Biochemist: The target is an HD domain-containing protein from Bacillota, possibly just one domain of it, and the binder is a 69-residue minibinder.

Target sequence: MVYEDIYKIFPEIHEIKDKVLQQKSADALISAMEIGGWDGESVYLAPVTMNWQGCTCSLVEHIRLVTRMCMDDYKHLKKFYQANGVEFEWDIIVCGALLHDLGKFTGFVRRNGVIMHGEDANLLRHPLSGAILAAKAGLPDKIIHLIATHSFEGERSYQTAESAFVRAIDDFVFKCTVYGLKQGPVG

Starting binder: MKKLTKKEKKLDKKHRAKGKKIQKKFGLSEATMEAMLAQILVYRDEPNYDEIAKKQLKLIDKYLAEPNQ

The predicted pose of the binder on its target:
Amino acid sequence: MVYEDIYKIFPEIHEIKDKVLQQKSADALISAMEIGGWDGESVYLAPVTMNWQGCTCSLVEHIRLVTRMCMDDYKHLKKFYQANGVEFEWDIIVCGALLHDLGKFTGFVRRNGVIMHGEDANLLRHPLSGAILAAKAGLPDKIIHLIATHSFEGERSYQTAESAFVRAIDDFVFKCTVYGLKQGPVG
Amino acid sequence: MKKLTKKEKKLDKKHRAKGKKIQKKFGLSEATMEAMLAQILVYRDEPNYDEIAKKQLKLIDKYLAEPNQ
């Protein structure tokens, strides 16, 4: 995979203002997708979950939805919270939203045209595998922290303003999807 | 919060040592290291936690060893 593949999949990556951060974000995505056996065409087949009956939602489209919602809501939150002493870093929000599910590109794999669970994906869940992949790509501590804490495992962890925000939007989007499908969990 | 057994305390020490190694390798803050350890410890209440923890330590090493590119 090349950077142009990432730019087509996630055009929101261009909203990251720090070009070094943007490049490292693309590097992390390429690395995870190649480990999982995804390419610029097959990556759109990666699911958001295999644990919810009837859910066929695209992982790519889920990530883009969360990112776009975070970008839109940032405009409303910035004015209020800056006036109240809380800072929201734009690049941490956009990069964090784009990379929050990074570990799912290795938790779901494509082998010989078949999509399946990666080896022991339930034992090393995507917040931790994604955090390791982000660390290896040289992403900043705040991004690695956000990835590590974005799901239920991070409920008791320290949160930044940005990590709490991205986590809440991700949870909202997922719950709307699964309750809208009116189906139960698979397992 | 459940009180840890002797086995769980030993496994927590191994996981914490792994977390410190990762923290040093990548220059992570204490908060980030603690967040990553929390991912491992979520299974502490499982009856087979000993098996889960051993597999987790091996999987972490696999991810650390894989090429970044």
């Amino acid at each position: 995979m090349v950077y142009e593949d990432i730019y087509k999949i996630f055009p929101e990556i261009h909203e990251i203002k720090d070009k070094v951060l943007q490049q490292k974000s693309a590097d992390a995505l390429i690395s995870a997708m190649e480990i999982g056996g995804w390419d610029g065409e097959s990556v759109y087949l990666a699911p958001v979950t295999m644990n919810w009956q009837g859910c066929t939602c695209s992982l790519v489209e889920h990530i883009r939805l969360v990112t776009r919602m975070c970008m839109d809501d940032y405009k409303h939150l910035k004015k209020f919270y800056q006036a109240n002493g809380v800072e929201f870093e734009w690049d941490i929000i956009v990069c964090g939203a784009l990379l929050h599910d990074l570990g799912k590109f290795t938790g779901f794999v494509r082998r010989n045209g078949v999509i399946m669970h990666g080896e022991d994906a339930n034992l090393l869940r995507h917040p931790l595998s994604g955090a390791i992949l982000a660390a290896k790509a040289g992403l900043p501590d705040k991004i690695i922290h956000l990835i590590a804490t974005h799901s239920f495992e991070g409920e008791r962890s320290y949160q930044t303003a940005e990590s709490a925000f991205v986590r809440a939007i991700d949870d909202f989007v997922f719950k709307c999807t699964v309750y809208g499908l009116k189906q139960g969990p698979v397992g | 919060m459940k009180k840890l057994t002797k086995k769980e305390k030993k496994l927590d020490k191994k996981h914490r040592a792994k977390g410190k190694k990762i923290q040093k390798k990548f220059g992570l803050s204490e908060a980030t290291m603690e967040a990553m350890l929390a991912q491992i410890l979520v299974y502490r209440d499982e009856p087979n936690y000993d098996e889960i923890a051993k597999k987790q330590l091996k999987l972490i090493d696999k991810y650390l060893a894989e090429p970044n590119q």

What is the site like?

Structural biologist: It is mostly helical. Target L123, L128 and I132 offer hydrophobic surface, with K136, D141 and E153 as charged neighbors. The binder meets it mainly through its second and third helices. All structures and outcomes here are computed predictions, not assay results.

Biochemist: Each step edits the parent sequence, meaning the best design so far. How does predicted affinity change with F26E, Y43T and Y63H together?

Structural biologist: Predicted affinity holds steady, so the parent stays. Binder F26, in helix 1, loses its packing against target A135 and K136, and Y43, in helix 2, its hydrogen bond to the target N122 backbone. In helix 3, H63 gives up the tyrosine's broad packing but hydrogen-bonds to target D120, while binder L64 gains target I132. Gains may offset losses.

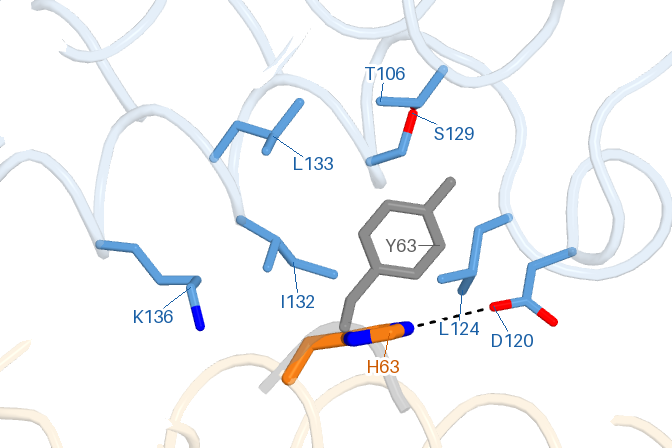
Y63H near target T106, D120 and I132, with the old side chain gray, the new one orange and target residues blue. Only one of the repeated predictions is pictured each time, with dashes for its possible hydrogen bonds; some don't hold up in repeat predictions, and the text doesn't count them.

Biochemist: Should L64K be considered a gain-of-binding variant?

Structural biologist: No, it is predicted to lose a great deal of binding. The helix 3 leucine only grazes target I132 and K136, and lysine makes no lasting contact. Binder Y63 also loses its hydrogen bond to target T106. A positive charge probably sits badly between a hydrophobic side chain and another lysine.

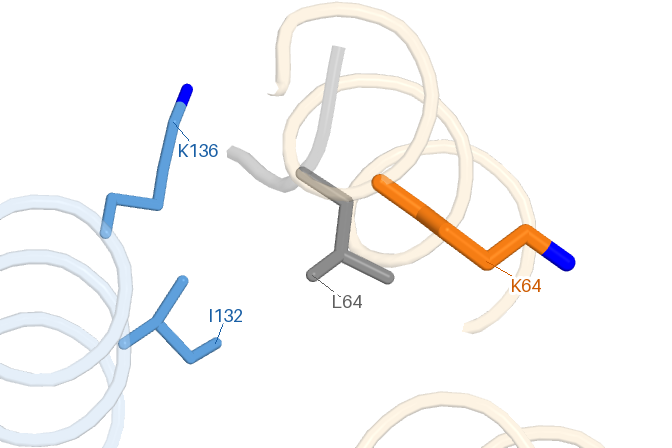
L64K beside target I132 and K136.

Biochemist: What is your best estimate for V42A, I60R and P67Q together?

Structural biologist: They weaken binding greatly, by this estimate. Alanine loses the helix 2 valine's packing against target F152 and E153. R60, in helix 3, still meets target I132 but brings charge to a hydrophobic surface, and binder Y63 loses that residue. Q67, in the tail, hardly reaches the target. No single edit can be blamed.

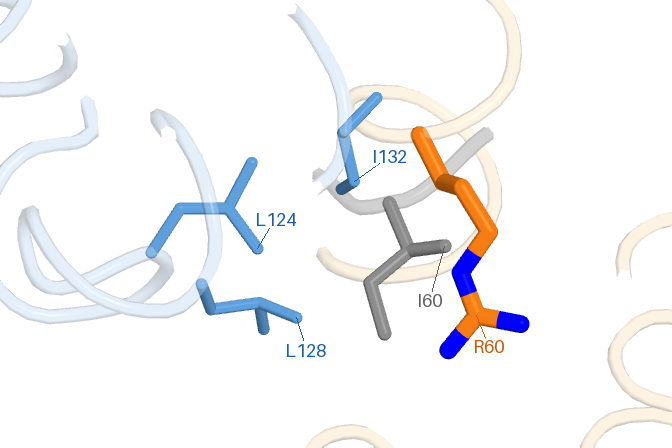
I60R with target L124, L128 and I132.

Biochemist: Could Y63R weaken the interaction?

Structural biologist: Unlikely; it should strengthen it, and this becomes the parent sequence. Arginine gives up the tyrosine's hydrogen bond to target T106 but forms one to the target E119 backbone, while still lying against target L124 and I132. Binder M36 and L64 also gain target I132, though F26 loses its contacts. Arginine's long hydrocarbon stem and polar tip may suit this mixed surface.

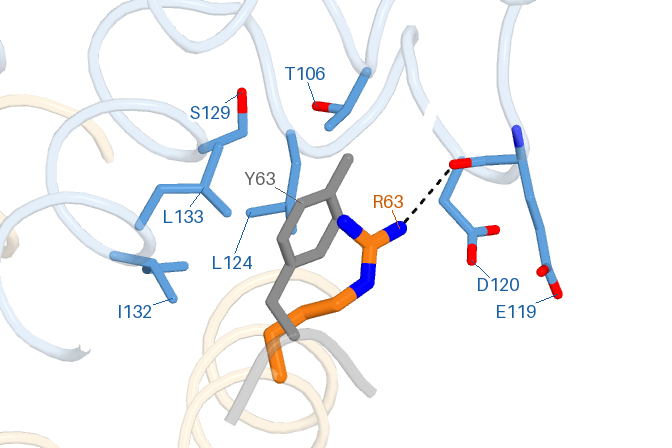
Y63R among target T106, E119, L124 and I132.

Biochemist: Do M36F, R44E and N68Y together weaken or strengthen binding?

Structural biologist: Neither; predicted binding is steady, and the parent stays. F36, in helix 2, covers target L128, A131 and I132 just as methionine does. The loop edit R44E removes a like charge near target R156 but makes little contact. In the tail, Y68 trades a hydrogen bond to the target K136 backbone for one to target D27's, and adds packing.

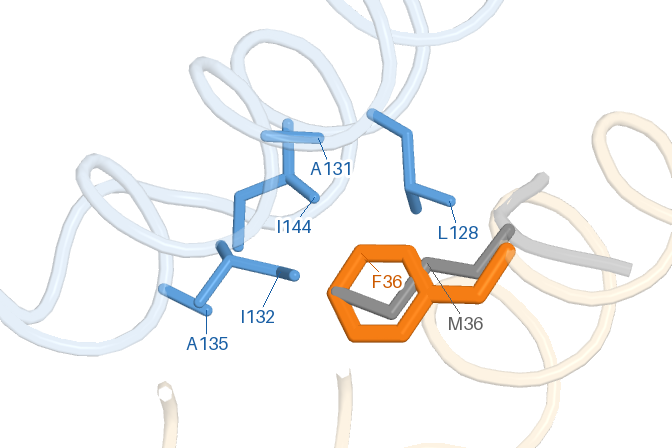
M36F against target L128, A131 and I132.

Biochemist: Describe the change in predicted affinity from I60F.

Structural biologist: Predicted affinity falls. Phenylalanine touches the same target L128 and I132 as isoleucine. Elsewhere, binder I40 and Q56 gain packing while A35 loses target H145. The contacts don't clearly explain the drop, though a rigid ring may fit less well.

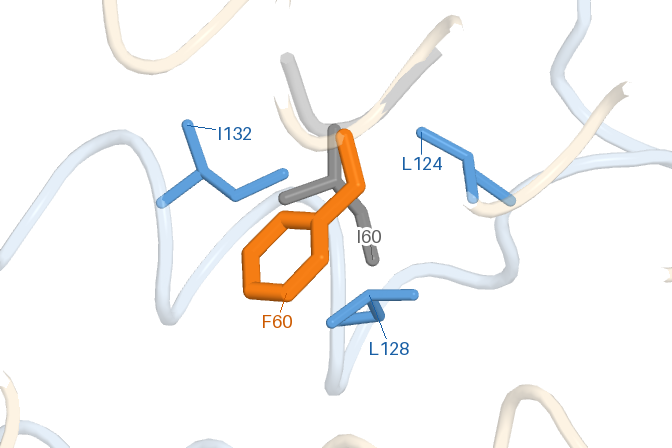
I60F near target L124, L128 and I132.

Biochemist: Is A35M a gain-of-binding variant?

Structural biologist: No, it loses binding in the prediction. The helix 2 alanine rests on target H145, and methionine reaches target I144 as well, so more contact isn't necessarily better. Perhaps a small side chain lets the helix sit closer.

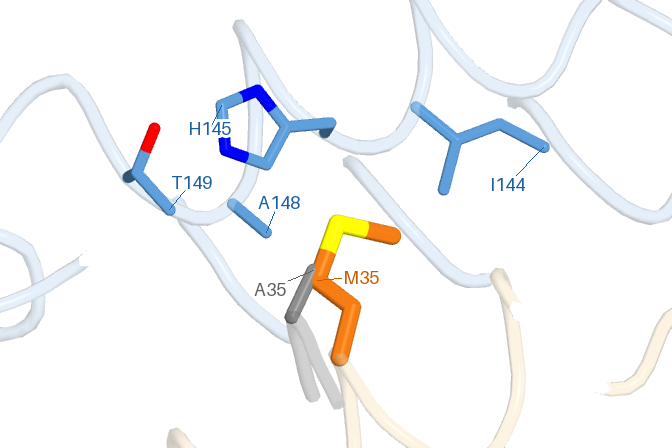
A35M beside target I144, H145 and A148.

Biochemist: Would you estimate that M1E strengthens, weakens or preserves binding?

Structural biologist: Preserves it, by this estimate, so the parent is unchanged. The binder's N-terminal methionine only brushes target R156, and glutamate finds no steady partner. An opposite charge probably offers little from such a peripheral position.

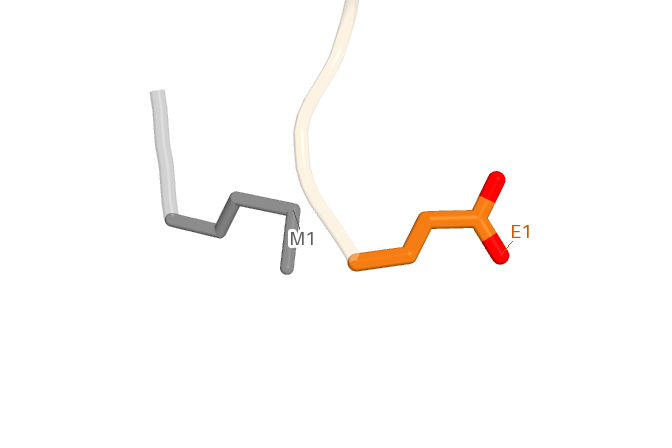
M1E, with the old binder laid onto the new pose and no target residue close enough to draw.

Biochemist: Could R44Y, Q56Y and L64A together weaken the interaction?

Structural biologist: Yes, they likely weaken it severely. No reliable bound arrangement emerges, so the new contacts are unknown. In the parent, binder R44 lies near target R156, Q56 in helix 3 hydrogen-bonds to the target L123 backbone, and L64 leans on target I132. Losing those last two interactions could matter, but the edits can't be separated.

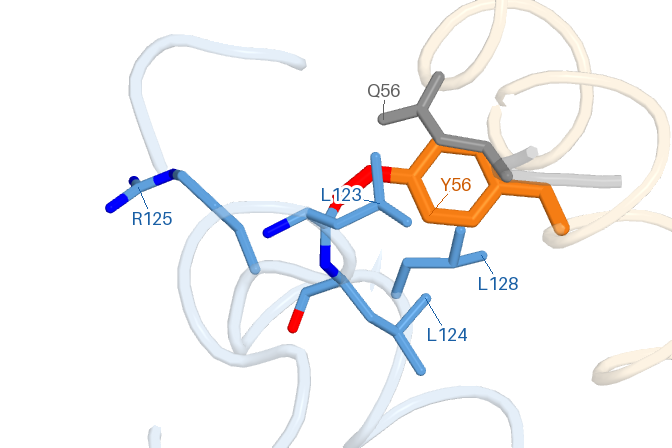
Q56Y near target L123, L124, R125 and L128.

Biochemist: Does I60W weaken or strengthen binding?

Structural biologist: Weakens, the prediction says. Tryptophan keeps target L128 but loses I132, whereas isoleucine touches both. Taken with I60F, this suggests that the position prefers a compact aliphatic side chain to an aromatic one.

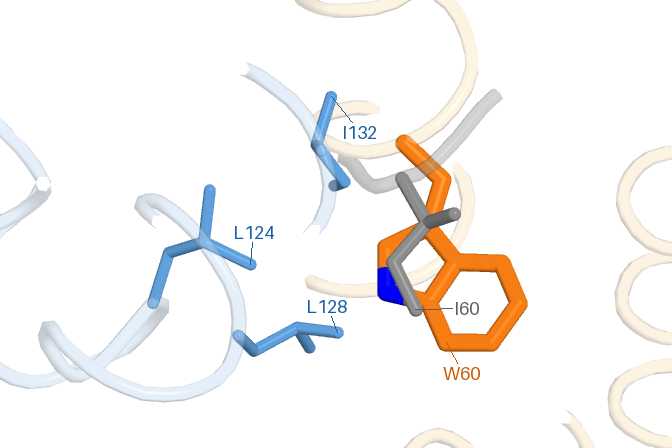
I60W with target L124, L128 and I132.

Biochemist: What happens to predicted affinity with A35Q, Q56P and Q69T?

Structural biologist: Predicted affinity falls sharply, and the binder can't be placed with confidence. Glutamine adds bulk where binder A35 meets target H145. Proline can't make the side-chain hydrogen bond from binder Q56 to target L123, and it tends to break helices. The terminal Q69 only skims target S31 and E34. The first two edits are plausible causes, though neither is isolated.

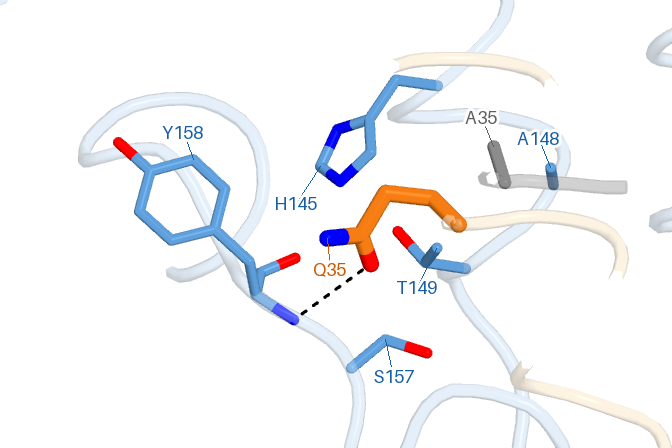
A35Q near target H145, A148 and T149.

Biochemist: Should Q39S count as a gain-of-binding variant?

Structural biologist: Yes, it is predicted to gain binding, and it becomes the parent sequence. Serine, in helix 2, loses the glutamine's hydrogen bond to the target A148 backbone but stays against target L128 and E153. Binder D45 also gains a salt bridge with target R156. The shorter side chain may let this end of the helix settle better.

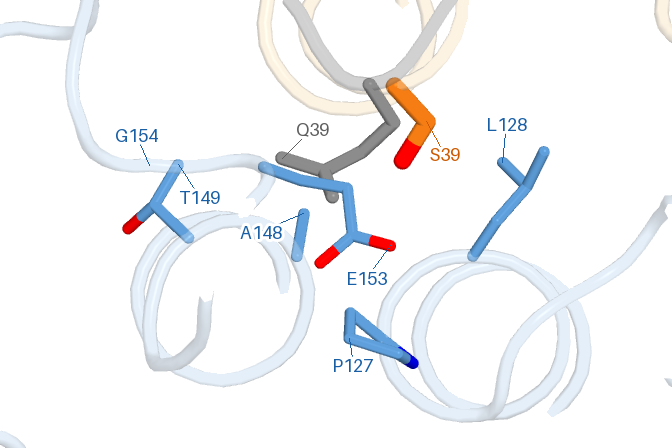
Q39S among target L128, A148 and E153.

Biochemist: And your best estimate for A31N?

Structural biologist: It preserves binding, by this estimate, and isn't kept. Early in helix 2, alanine and asparagine both lie against target D141, and the amide adds no hydrogen bond.

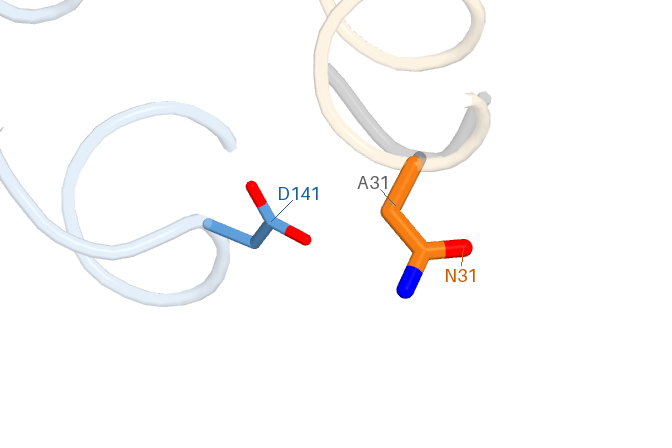
A31N beside target D141.

Biochemist: Could V42S weaken the interaction?

Structural biologist: Unlikely; it should stay similar, so the parent remains. Valine's contact with target F152 gives way to serine's with E153, and binder Y43 gains a hydrogen bond to that glutamate. Polar contact may compensate for the lost hydrophobic one.

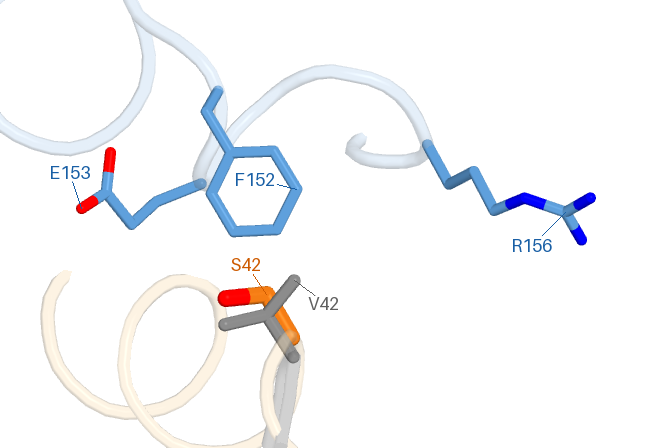
V42S near target F152, E153 and R156.

Biochemist: Do H15L, A31N and A38K together weaken or strengthen binding?

Structural biologist: They strengthen it in the model, and all three are kept. Binder position 15, in helix 1, has no steady target contact before or after. The binder shifts: N31 meets target Y158 instead of D141, and binder F26 regains target A135 and K136. Binder A38, in helix 2, scarcely reaches the target, whereas lysine lies along target E153 and hydrogen-bonds to target S157 and the E155 backbone. A long, positive side chain plausibly suits that acidic patch. A31N alone is neutral, but nothing isolates the other two edits.

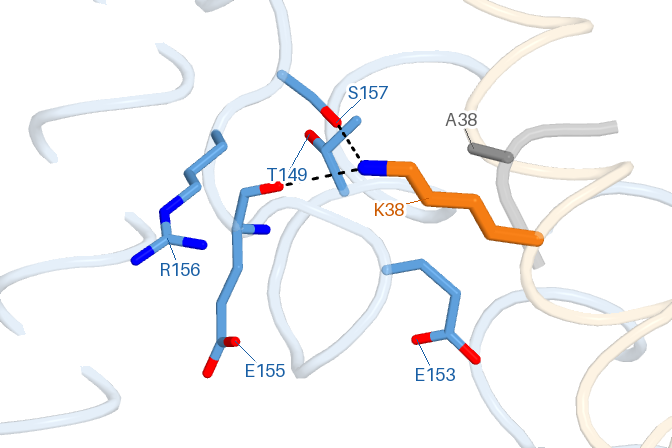
A38K with target E153, E155 and S157.

Biochemist: Which design is best overall?

Structural biologist: That one, carrying H15L, A31N, A38K, Q39S and Y63R. It is predicted to bind far better than the start, and its interface is modelled with confidence.

Final binder: MKKLTKKEKKLDKKLRAKGKKIQKKFGLSENTMEAMLKSILVYRDEPNYDEIAKKQLKLIDKRLAEPNQ

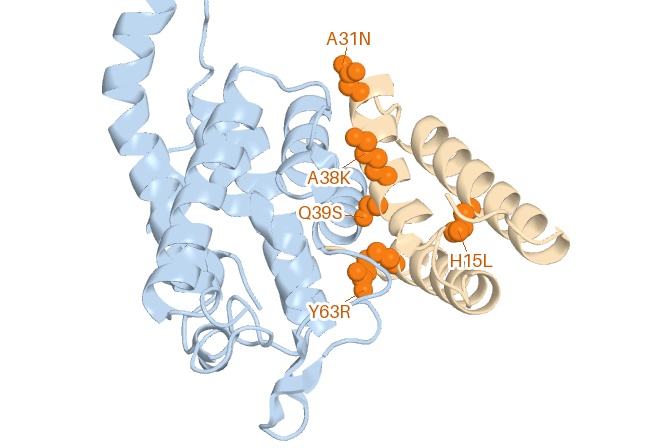
The final complex, with the target pale blue, the binder pale orange and side chains that differ from the start as orange spheres.

Biochemist: So what does this target want from a binder?

Structural biologist: The predictions favor hydrophobic side chains over its hydrophobic surface: binder M36 and I40 on target L128, I52 and L59 on target L123, and L64 on target I132, with isoleucine retained at binder 60. Polar contacts surround these. Binder S29 and T32 hydrogen-bond to target D141, Y43 and Q56 to the target N122 and L123 backbone, and R63, in the final model, to target T106 and S129.

They also favor small residues at binder 35 and 39, and possibly lysine at 38, facing target E153. Binder 1, 31 and 42 tolerate the polar replacements tried singly. The predictions argue against lysine at 64, aromatic rings at 60 and extra bulk at 35, and, less certainly, against replacing Q56.